# Fitting a nanobody to a cyanobacterial TIGR03792 protein

The surface covered by the binder is a stretch of helices and neighbouring strands, with aromatic and aliphatic side chains set among charged ones. It belongs to a putative TIGR03792 family protein from Xenococcus sp. PCC 7305. All structures and binding effects here are inferred by computation, not observed in experiments.

Target sequence: MGENKLKVLQTFLMIIEWLGFLVKPQLREKFLAEDQKIWTPILAESAGFLGKEIWLDPARDDRVFIIVRWRSREQWKAISPELLAEIDQKFALAMGTDNYQMLESTEYQSSKSIISS

Starting nanobody: EVQLVESGGGLVQTGDSLRLSCAASGSIFSLVTMAWFRQAPGKQRELVARVTSGGSTTYADFAKVRFTISRDTAKQTVYLQMSSLRPEDTAVYYCAVELKHSGYWGQGTQVTVSS

Here is the predicted structure of the unmutated complex.
């Protein structure tokens, strides 16, 4: 075990999924809790799942950004579309569809990752 | 995996109309929200319009008057009718499934509006 002190460039380009949401401010904590309960376990079952971060904008209390790191686009896309739709319906029911909105869904390729352990 | 194929782009004049189509493969079309996004050179990708599985629509401010999104479930196709086109509408237009963590996007179709 053990990460190197600095970790440089993976052999294959990693995929970064970046999602932006508008969420009613009074329900932002609920959004985070439901996302962690409902979505994260499903994503984590994929062999391609490398990690997930939640970003909050300190200037805007109605924003949530979700960043997921995937080993490859192929492994990300191997998640069944039917499963995604099922989980999305469950999340929408838990939150109420009028209480949040996905504003952005963007994909990036990571060129390098330099990490200090 | 879902495949999305956009068509209908091209070079047009200011004031023209254009209809974009996005054909979807796969079984989830009737269950999901479909959306059009656009990206001009050097600009961030932005939402144009979306239509839910139940038929409800939402538009970006710039699109509310001039663009109409619609879907045909039998053909598994979503459309973007664009009218009164302006040079600032020049962009690559992308069809997408708006499903959290799906990342299903088309390859894009170029729309160029000359003055």
């Amino acid at each position: 075990m053990g990460e190197n002190k600095l970790k440089v460039l993976q052999t294959f380009l990693m995929i970064i999924e970046w999602l932006g949401f508008l969420v009613k401010p009074q329900l932002r904590e609920k959004f985070l809790a439901e996302d962690q309960k409902i979505w994260t376990p499903i994503l984590a079952e994929s062999a391609g799942f490398l990690g997930k971060e939640i970003w909050l904008d300190p200037a805007r209390d109605d924003r949530v950004f979700i960043i997921v790191r995937w080993r490859s686009r192929e492994q990300w896309k191997a998640i069944s579309p039917e499963l995604l739709a099922e989980i999305d319906q469950k999340f929408a029911l838990a939150m109420g569809t009028d209480n949040y909105q996905m504003l952005e869904s963007t994909e990036y390729q990571s060129s390098k990752s330099i990490i200090s352990s | 995996e879902v495949q999305l194929v956009e068509s209908g782009g091209g070079l047009v004049q200011t004031g023209d109309s254009l209809r974009l189509s996005c054909a979807a493969s796969g079984s989830i079309f009737s269950l999901v929200t479909m959306a059009w996004f656009r990206q001009a050179p050097g600009k961030q990708r932005e939402l144009v319009a979306r239509v839910t599985s139940g038929g409800s629509t939402t538009y970006a401010d710039f699109a509310k008057v001039r663009f109409t999104i619609s879907r045909d479930t039998a053909k598994q196709t979503v459309y973007l009718q664009m009218s009164s086109l302006r040079p600032e509408d020049t962009a690559v237009y992308y069809c997408a499934v708006e499903l959290k963590h799906s990342g299903y996007w088309g390859q894009g179709t170029q729309v160029t509006v000359s003055s």

Numbering runs sequentially along each chain, without an antibody scheme. Changes are always in the binder, and each mutant is built on and compared with the incumbent, the best design so far. Initially, the binder's CDR3 loop lays L99, K100 and H101 against the target, while CDR1 touches target P81 and E82.

## 1. R50T/S102W/Y104W

Problem: What happens with R50T in CDR2 and two tryptophans, S102W/Y104W, in CDR3?

Solution: Predicted binding is much weaker, with no reliable pose. Binder S102 only grazes target E17, W76, K77 and L84, while Y104 rests on target K77 and P81. Tryptophans may crowd this region, but no change is tested alone.

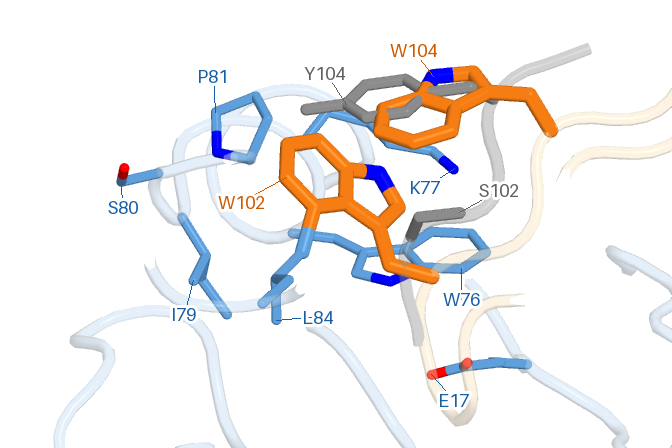
S102W/Y104W near target W76, K77 and P81, with old side chains gray, new ones orange and target residues blue. Only one of the repeated predictions is pictured each time, with dashes for its possible hydrogen bonds; only those that persist from model to model count as bonds in the text.

## 2. R50S/K100V/H101I

Problem: How does R50S/K100V/H101I fare, trading polar residues for serine and two branched hydrocarbons?

Solution: The modelled interaction gets weaker. V100 keeps target F21 and W39 and adds F91, but forfeits lysine's salt bridge to D35. I101 loses histidine's hydrogen bonds to target E17 and W76, and S50 makes little contact. The lost polar bonds may outweigh the new packing.

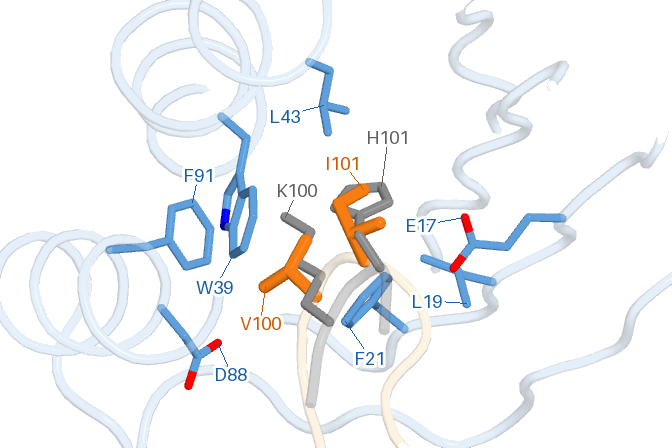
K100V/H101I among target E17, F21, W39 and F91.

## 3. I28V/R50F/G103D

Problem: What does I28V/R50F/G103D, one change per CDR loop, do?

Solution: It is predicted to be severely damaging, and no dependable pose emerges. In the incumbent, I28 lies against target P81 and E82, and the G103 backbone hydrogen-bonds to target K77. Without a pose, the cause stays open.

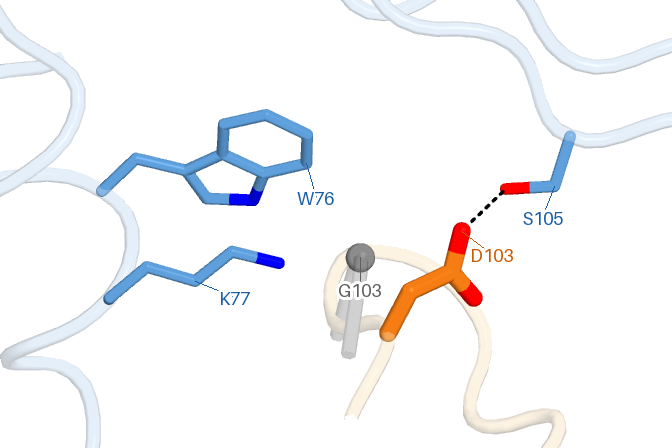
G103D beside target W76, K77 and S105.

## 4. L31I/L99T/K100L

Problem: What follows from L31I in CDR1 with L99T/K100L in CDR3?

Solution: This mutant is predicted to improve binding and becomes the incumbent. L100 gives up the salt bridge but adds target D88, F91 and M102 to its contacts with F21 and W39, and its backbone hydrogen-bonds to D88. Leucine plausibly suits these aromatic surroundings. T99 retains target L84 and D88, and I31 newly reaches target P81 and E82, so the credit cannot be divided.

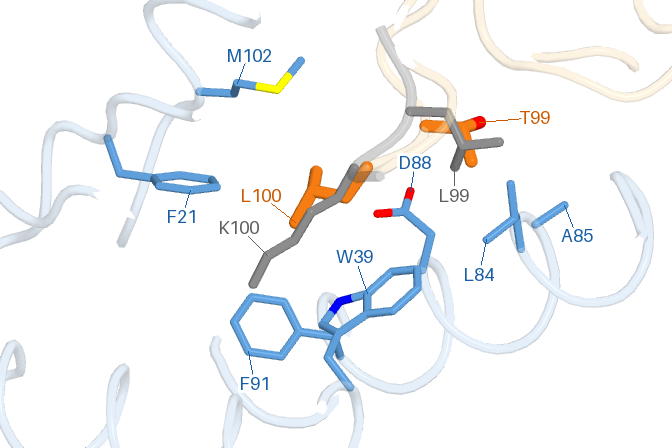
L99T/K100L among target F21, W39, L84, D88 and F91.

## 5. S102H

Problem: How does CDR3 take S102H, a ring replacing a small side chain?

Solution: The mutant is far less likely to bind, by the model. Serine's backbone bond to target K77 gives way to a hydrogen bond with the W76 backbone and packing on W76, K77, I79 and L84. The added contacts do not explain the loss; perhaps the ring strains the loop.

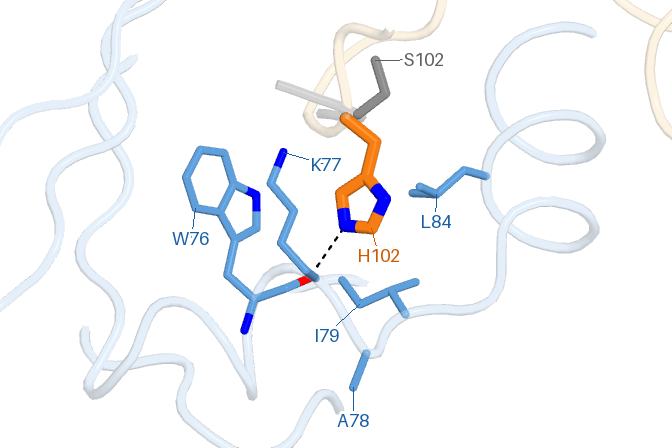
S102H beside target W76, K77, I79 and L84.

## 6. G54Q

Problem: What does G54Q, adding a polar side chain to CDR2, do?

Solution: Predicted binding is stronger, and Q54 is carried forward. Neither glycine nor glutamine touches the target consistently in this pose, so contacts offer no explanation.

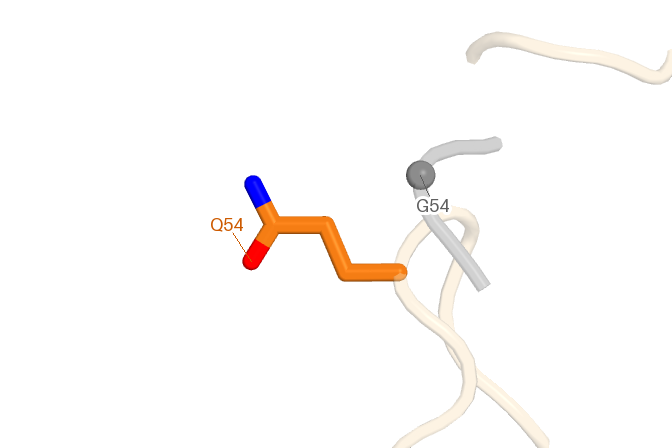
G54Q, with no target residue close enough to draw.

## 7. R50D/Y104W

Problem: What comes of R50D/Y104W, a charge reversal plus a larger ring?

Solution: The pair is predicted to impair binding greatly, leaving no trustworthy pose. The incumbent's R50 hydrogen-bonds to target Q101, and its Y104 leans on target K77. Disturbing either could be responsible.

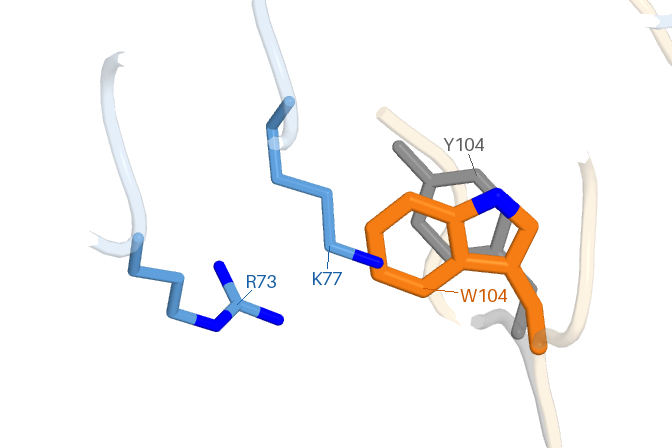
Y104W near target R73 and K77, with the mutant laid onto the earlier design's pose.

## 8. E98K/T99R/L100S

Problem: How does a more positive, more polar CDR3, E98K/T99R/L100S, compare?

Solution: The modelled interaction gets much weaker. K98 loses glutamate's hydrogen bond to target Q101, while R99 touches the same residues as threonine. S100 gains hydrogen bonds to target W39 and D88 but loses M102, and probably fills the aromatic site less well than leucine.

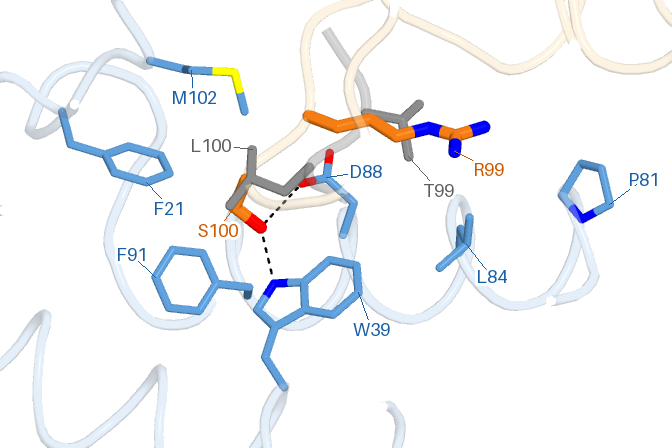
T99R/L100S among target F21, W39, D88 and F91.

## 9. T99G/Y104P

Problem: What happens when T99G/Y104P alters the flexibility of CDR3?

Solution: Predicted binding is far weaker. G99 has no side chain to lay against target L84 and D88, and P104 sits on target T106 and E107 instead of K77. Binder R50 and E98 also lose their hydrogen bonds to target Q101, suggesting a wider disturbance.

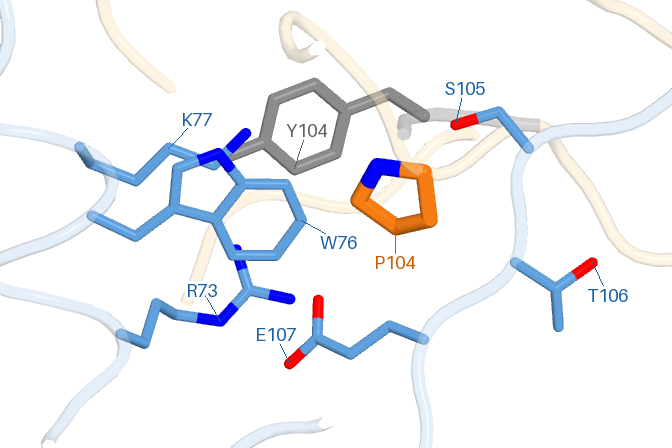
Y104P near target K77, T106 and E107, with the old binder laid onto the new pose.

## 10. H101Y

Problem: What does H101Y, a longer aromatic side chain in CDR3, do?

Solution: It is predicted to be strongly damaging. Tyrosine drops histidine's bond to target E17, keeps L19, W39 and L43, reaches I66 and V68, and hydrogen-bonds to D35 and K52. The pose shifts, and binder I31, F37 and Q44 lose contacts. Those losses may offset the local gains.

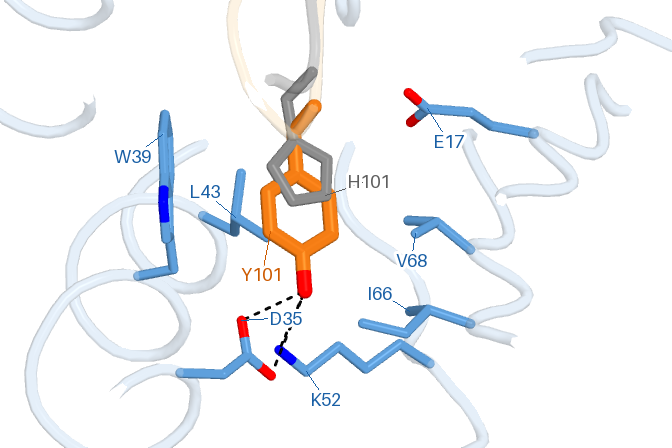
H101Y among target E17, D35, W39, K52, I66 and V68.

## 11. H101Y/G103K

Problem: And what if H101Y comes with a second CDR3 change, G103K?

Solution: This mutant is more likely to bind, by the model, and takes over as incumbent. The pose again shifts, with Y101 making much the same contacts, including hydrogen bonds to target D35 and K52. K103 loses glycine's backbone bond to target K77 and merely brushes K77, M102 and S105.

Only G103K separates this mutant from the previous one, so it makes the difference when tyrosine is present. Its sparse contacts do not show why; it may help the loop settle into the shifted pose.

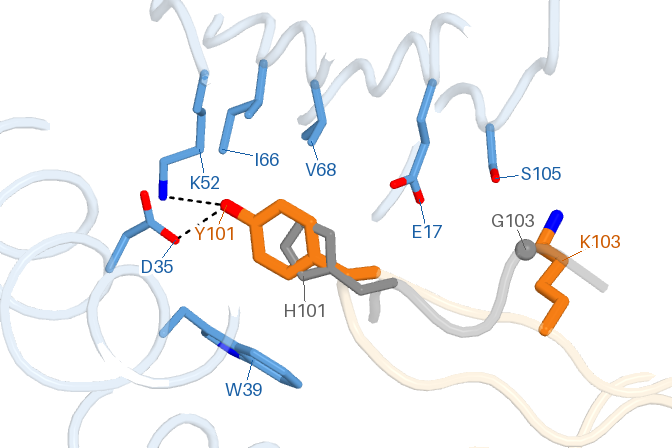
H101Y/G103K near target D35, W39, K52 and S105.

## 12. Y101F

Problem: What is the effect of Y101F, which removes only a hydroxyl?

Solution: Predicted binding is weaker. Phenylalanine preserves most of the ring's packing but cannot hydrogen-bond to target D35 and K52. This suggests that the hydroxyl contributes by satisfying charged groups within a largely hydrophobic pocket.

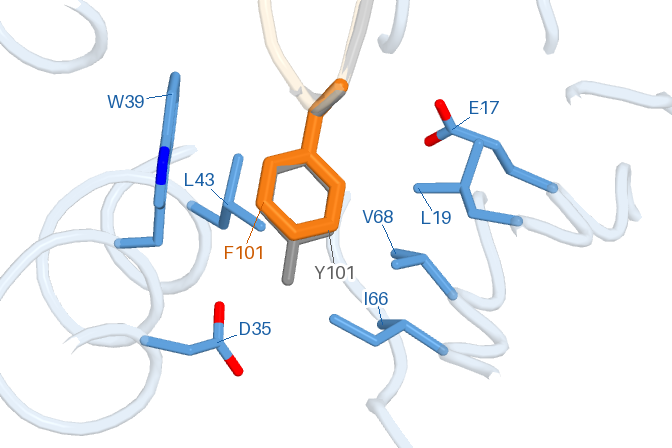
Y101F among target L19, D35, W39, I66 and V68.

## 13. V32L/R50K/Y101F

Problem: How do three conservative changes, V32L/R50K/Y101F, add up?

Solution: They are predicted to impair binding severely. F101 again lacks the hydroxyl's bonds, L32 loosens the contact with target A85, and K50 loses arginine's hydrogen bond to the target M102 backbone. The drop exceeds that of Y101F alone, implicating V32L, R50K or both.

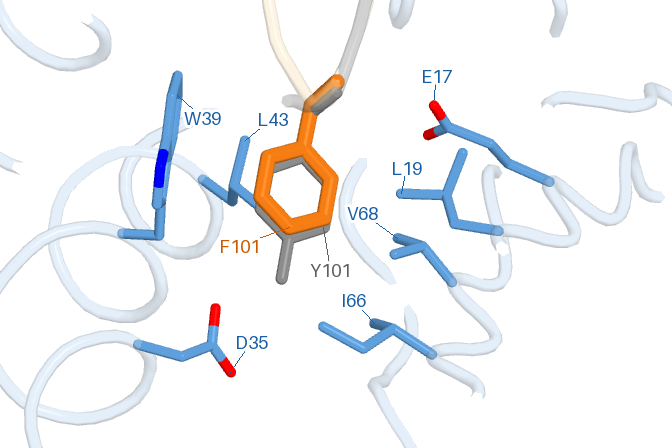
Y101F beside target L19, D35, W39 and L43.

## 14. T52L/Y101H/Y104E

Problem: What results from T52L/Y101H/Y104E, which restores the original histidine?

Solution: The modelled interaction gets far weaker. H101 regains target E17 but gives up D35, K52, I66 and V68. L52 cannot make threonine's hydrogen bond to target T97, and E104 leaves target P81. Binder Q54, which reaches the target in the incumbent's pose, loses its bonds to the A92 and T97 backbones. Any of these could matter.

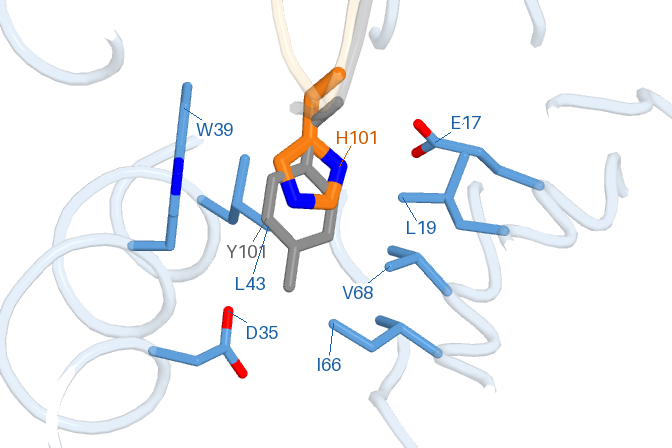
Y101H among target E17, D35, W39 and L43.

## 15. T52K/T99L/Y101I

Problem: Where does T52K/T99L/Y101I leave the design?

Solution: It is much less likely to bind, by the model. I101 keeps target W39 and L43 but misses I66, V68 and the hydroxyl's partners, so it probably underfills the pocket. L99 trades target W39 and D88 for A85. Binder K52 bonds to the target T97 backbone, while Q54 again loses two backbone partners.

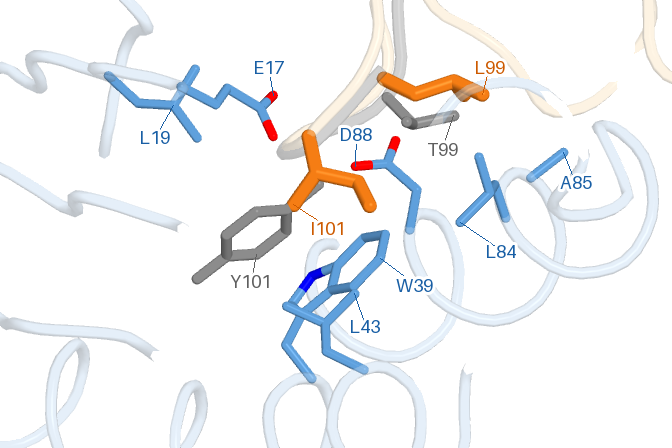
T99L/Y101I among target W39, L43, L84, A85 and D88.

## 16. Q54T

Problem: What does a shorter polar residue in CDR2, Q54T, do?

Solution: The change is predicted to be damaging. Threonine keeps a hydrogen bond to target T97 but loses those to the A92 and T97 backbones, and binder T52 loses its bond to T97 too. Glutamine's reach and amide group appear to support this network.

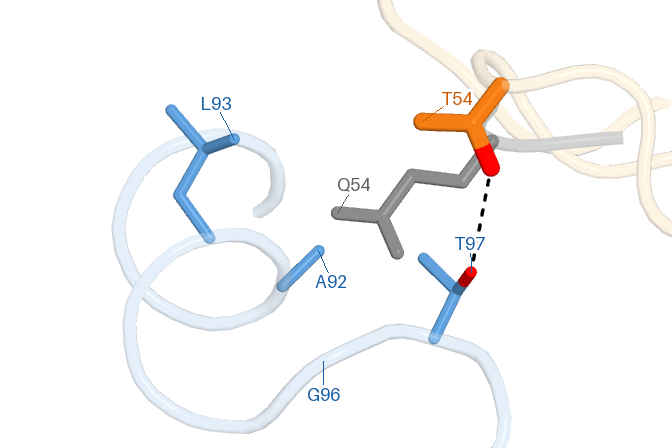
Q54T beside target A92, G96 and T97.

## 17. I31L/S56I

Problem: How does I31L in CDR1 fare with S56I in CDR2?

Solution: The pair is predicted to be advantageous, and both changes are kept. L31, the starting residue, adds target E86 to isoleucine's contacts with A85 and Q89. I56 exchanges serine's hydrogen bond to target D98 for packing against it. Closer nonpolar contact may help, though neither change is isolated.

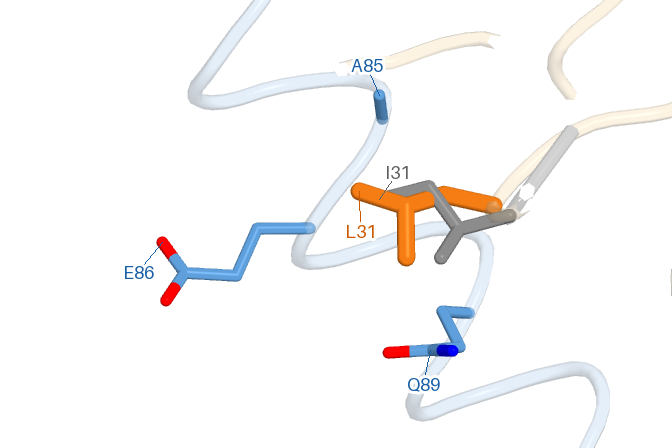
I31L against target A85, E86 and Q89.

## 18. E98D/Y101L

Problem: What happens when E98D/Y101L shortens two CDR3 side chains?

Solution: Predicted binding is much weaker, and the model finds no convincing pose. Binder E98 only grazes target D88, whereas Y101 is extensively engaged, making the lost ring and hydroxyl the likelier, though unproven, cause.

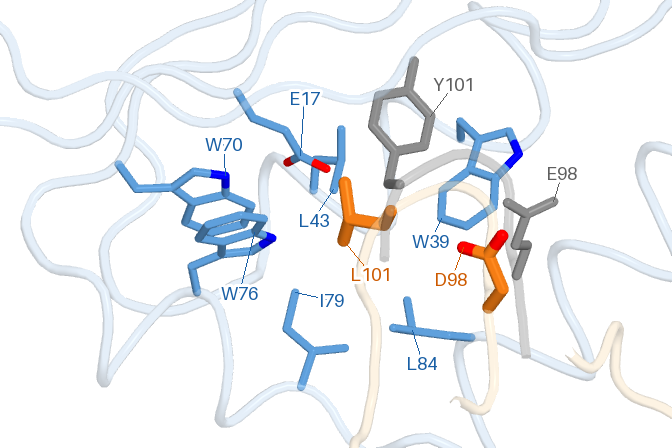
E98D/Y101L, with target W39, L43, W76 and L84 nearby.

## 19. T99V/Y101W

Problem: What about T99V/Y101W, removing two hydroxyls and enlarging a ring?

Solution: The pair is predicted to be highly damaging, with no credible pose. Valine resembles T99, which lies against target W39, L84 and D88. Tryptophan may be too broad for tyrosine's pocket, but the effects cannot be separated.

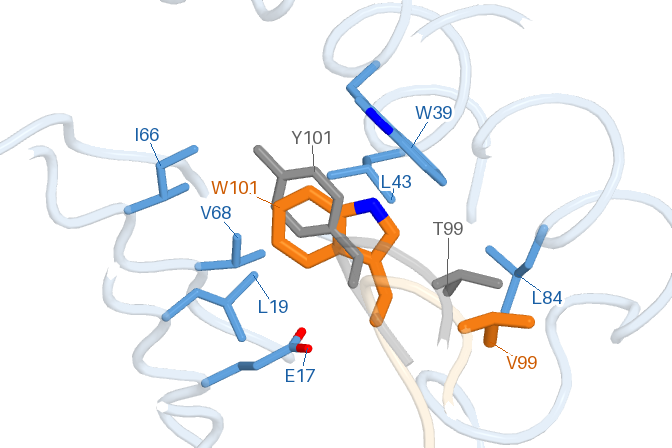
T99V/Y101W among target W39, L43, I66, V68 and L84.

## What this target wants

The best design is mutant 17, which differs from the start by G54Q/S56I/L99T/K100L/H101Y/G103K. Its predicted binding is far stronger than the start's, and its interface is modelled with confidence.

Final nanobody: EVQLVESGGGLVQTGDSLRLSCAASGSIFSLVTMAWFRQAPGKQRELVARVTSQGITTYADFAKVRFTISRDTAKQTVYLQMSSLRPEDTAVYYCAVETLYSKYWGQGTQVTVSS

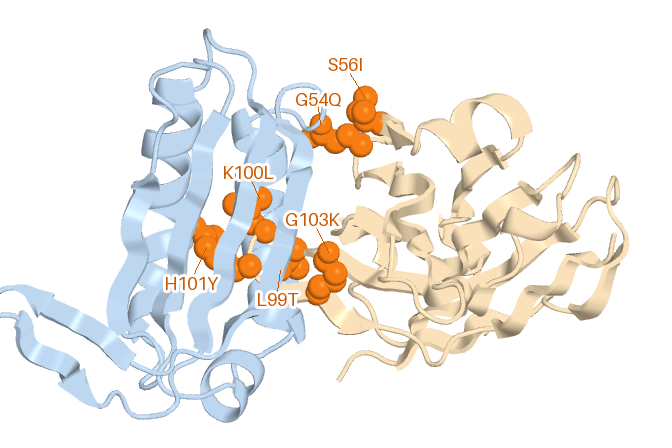
The final complex, with the target pale blue, the binder pale orange and side chains that differ from the start as orange spheres.

The predictions favor a CDR3 anchored by tyrosine at binder position 101, its ring against target L19, W39, L43, I66 and V68 and its hydroxyl bonded to D35 and K52. That preference holds with lysine at 103, and not with glycine. Beside it, they favor leucine at 100 against target F21, W39 and F91, threonine at 99, and a small serine at 102.

Around this core, the favored CDR2 offers hydrogen bonds: R50 to the target M102 backbone, T52 to target T97, and Q54 to target A92 and T97. Binder I56 rests on target D98, while aliphatic I28, L31 and V32 cover the target helix from E82 to Q89.

The predictions disfavor histidine at 102, threonine at 54, and losing the hydroxyl at 101. Every mutant replacing binder R50 or Y104 also fares worse, although always alongside other changes. Extra contacts alone do not ensure stronger predicted binding, and a change that loses alone can win with the help of a neighbour.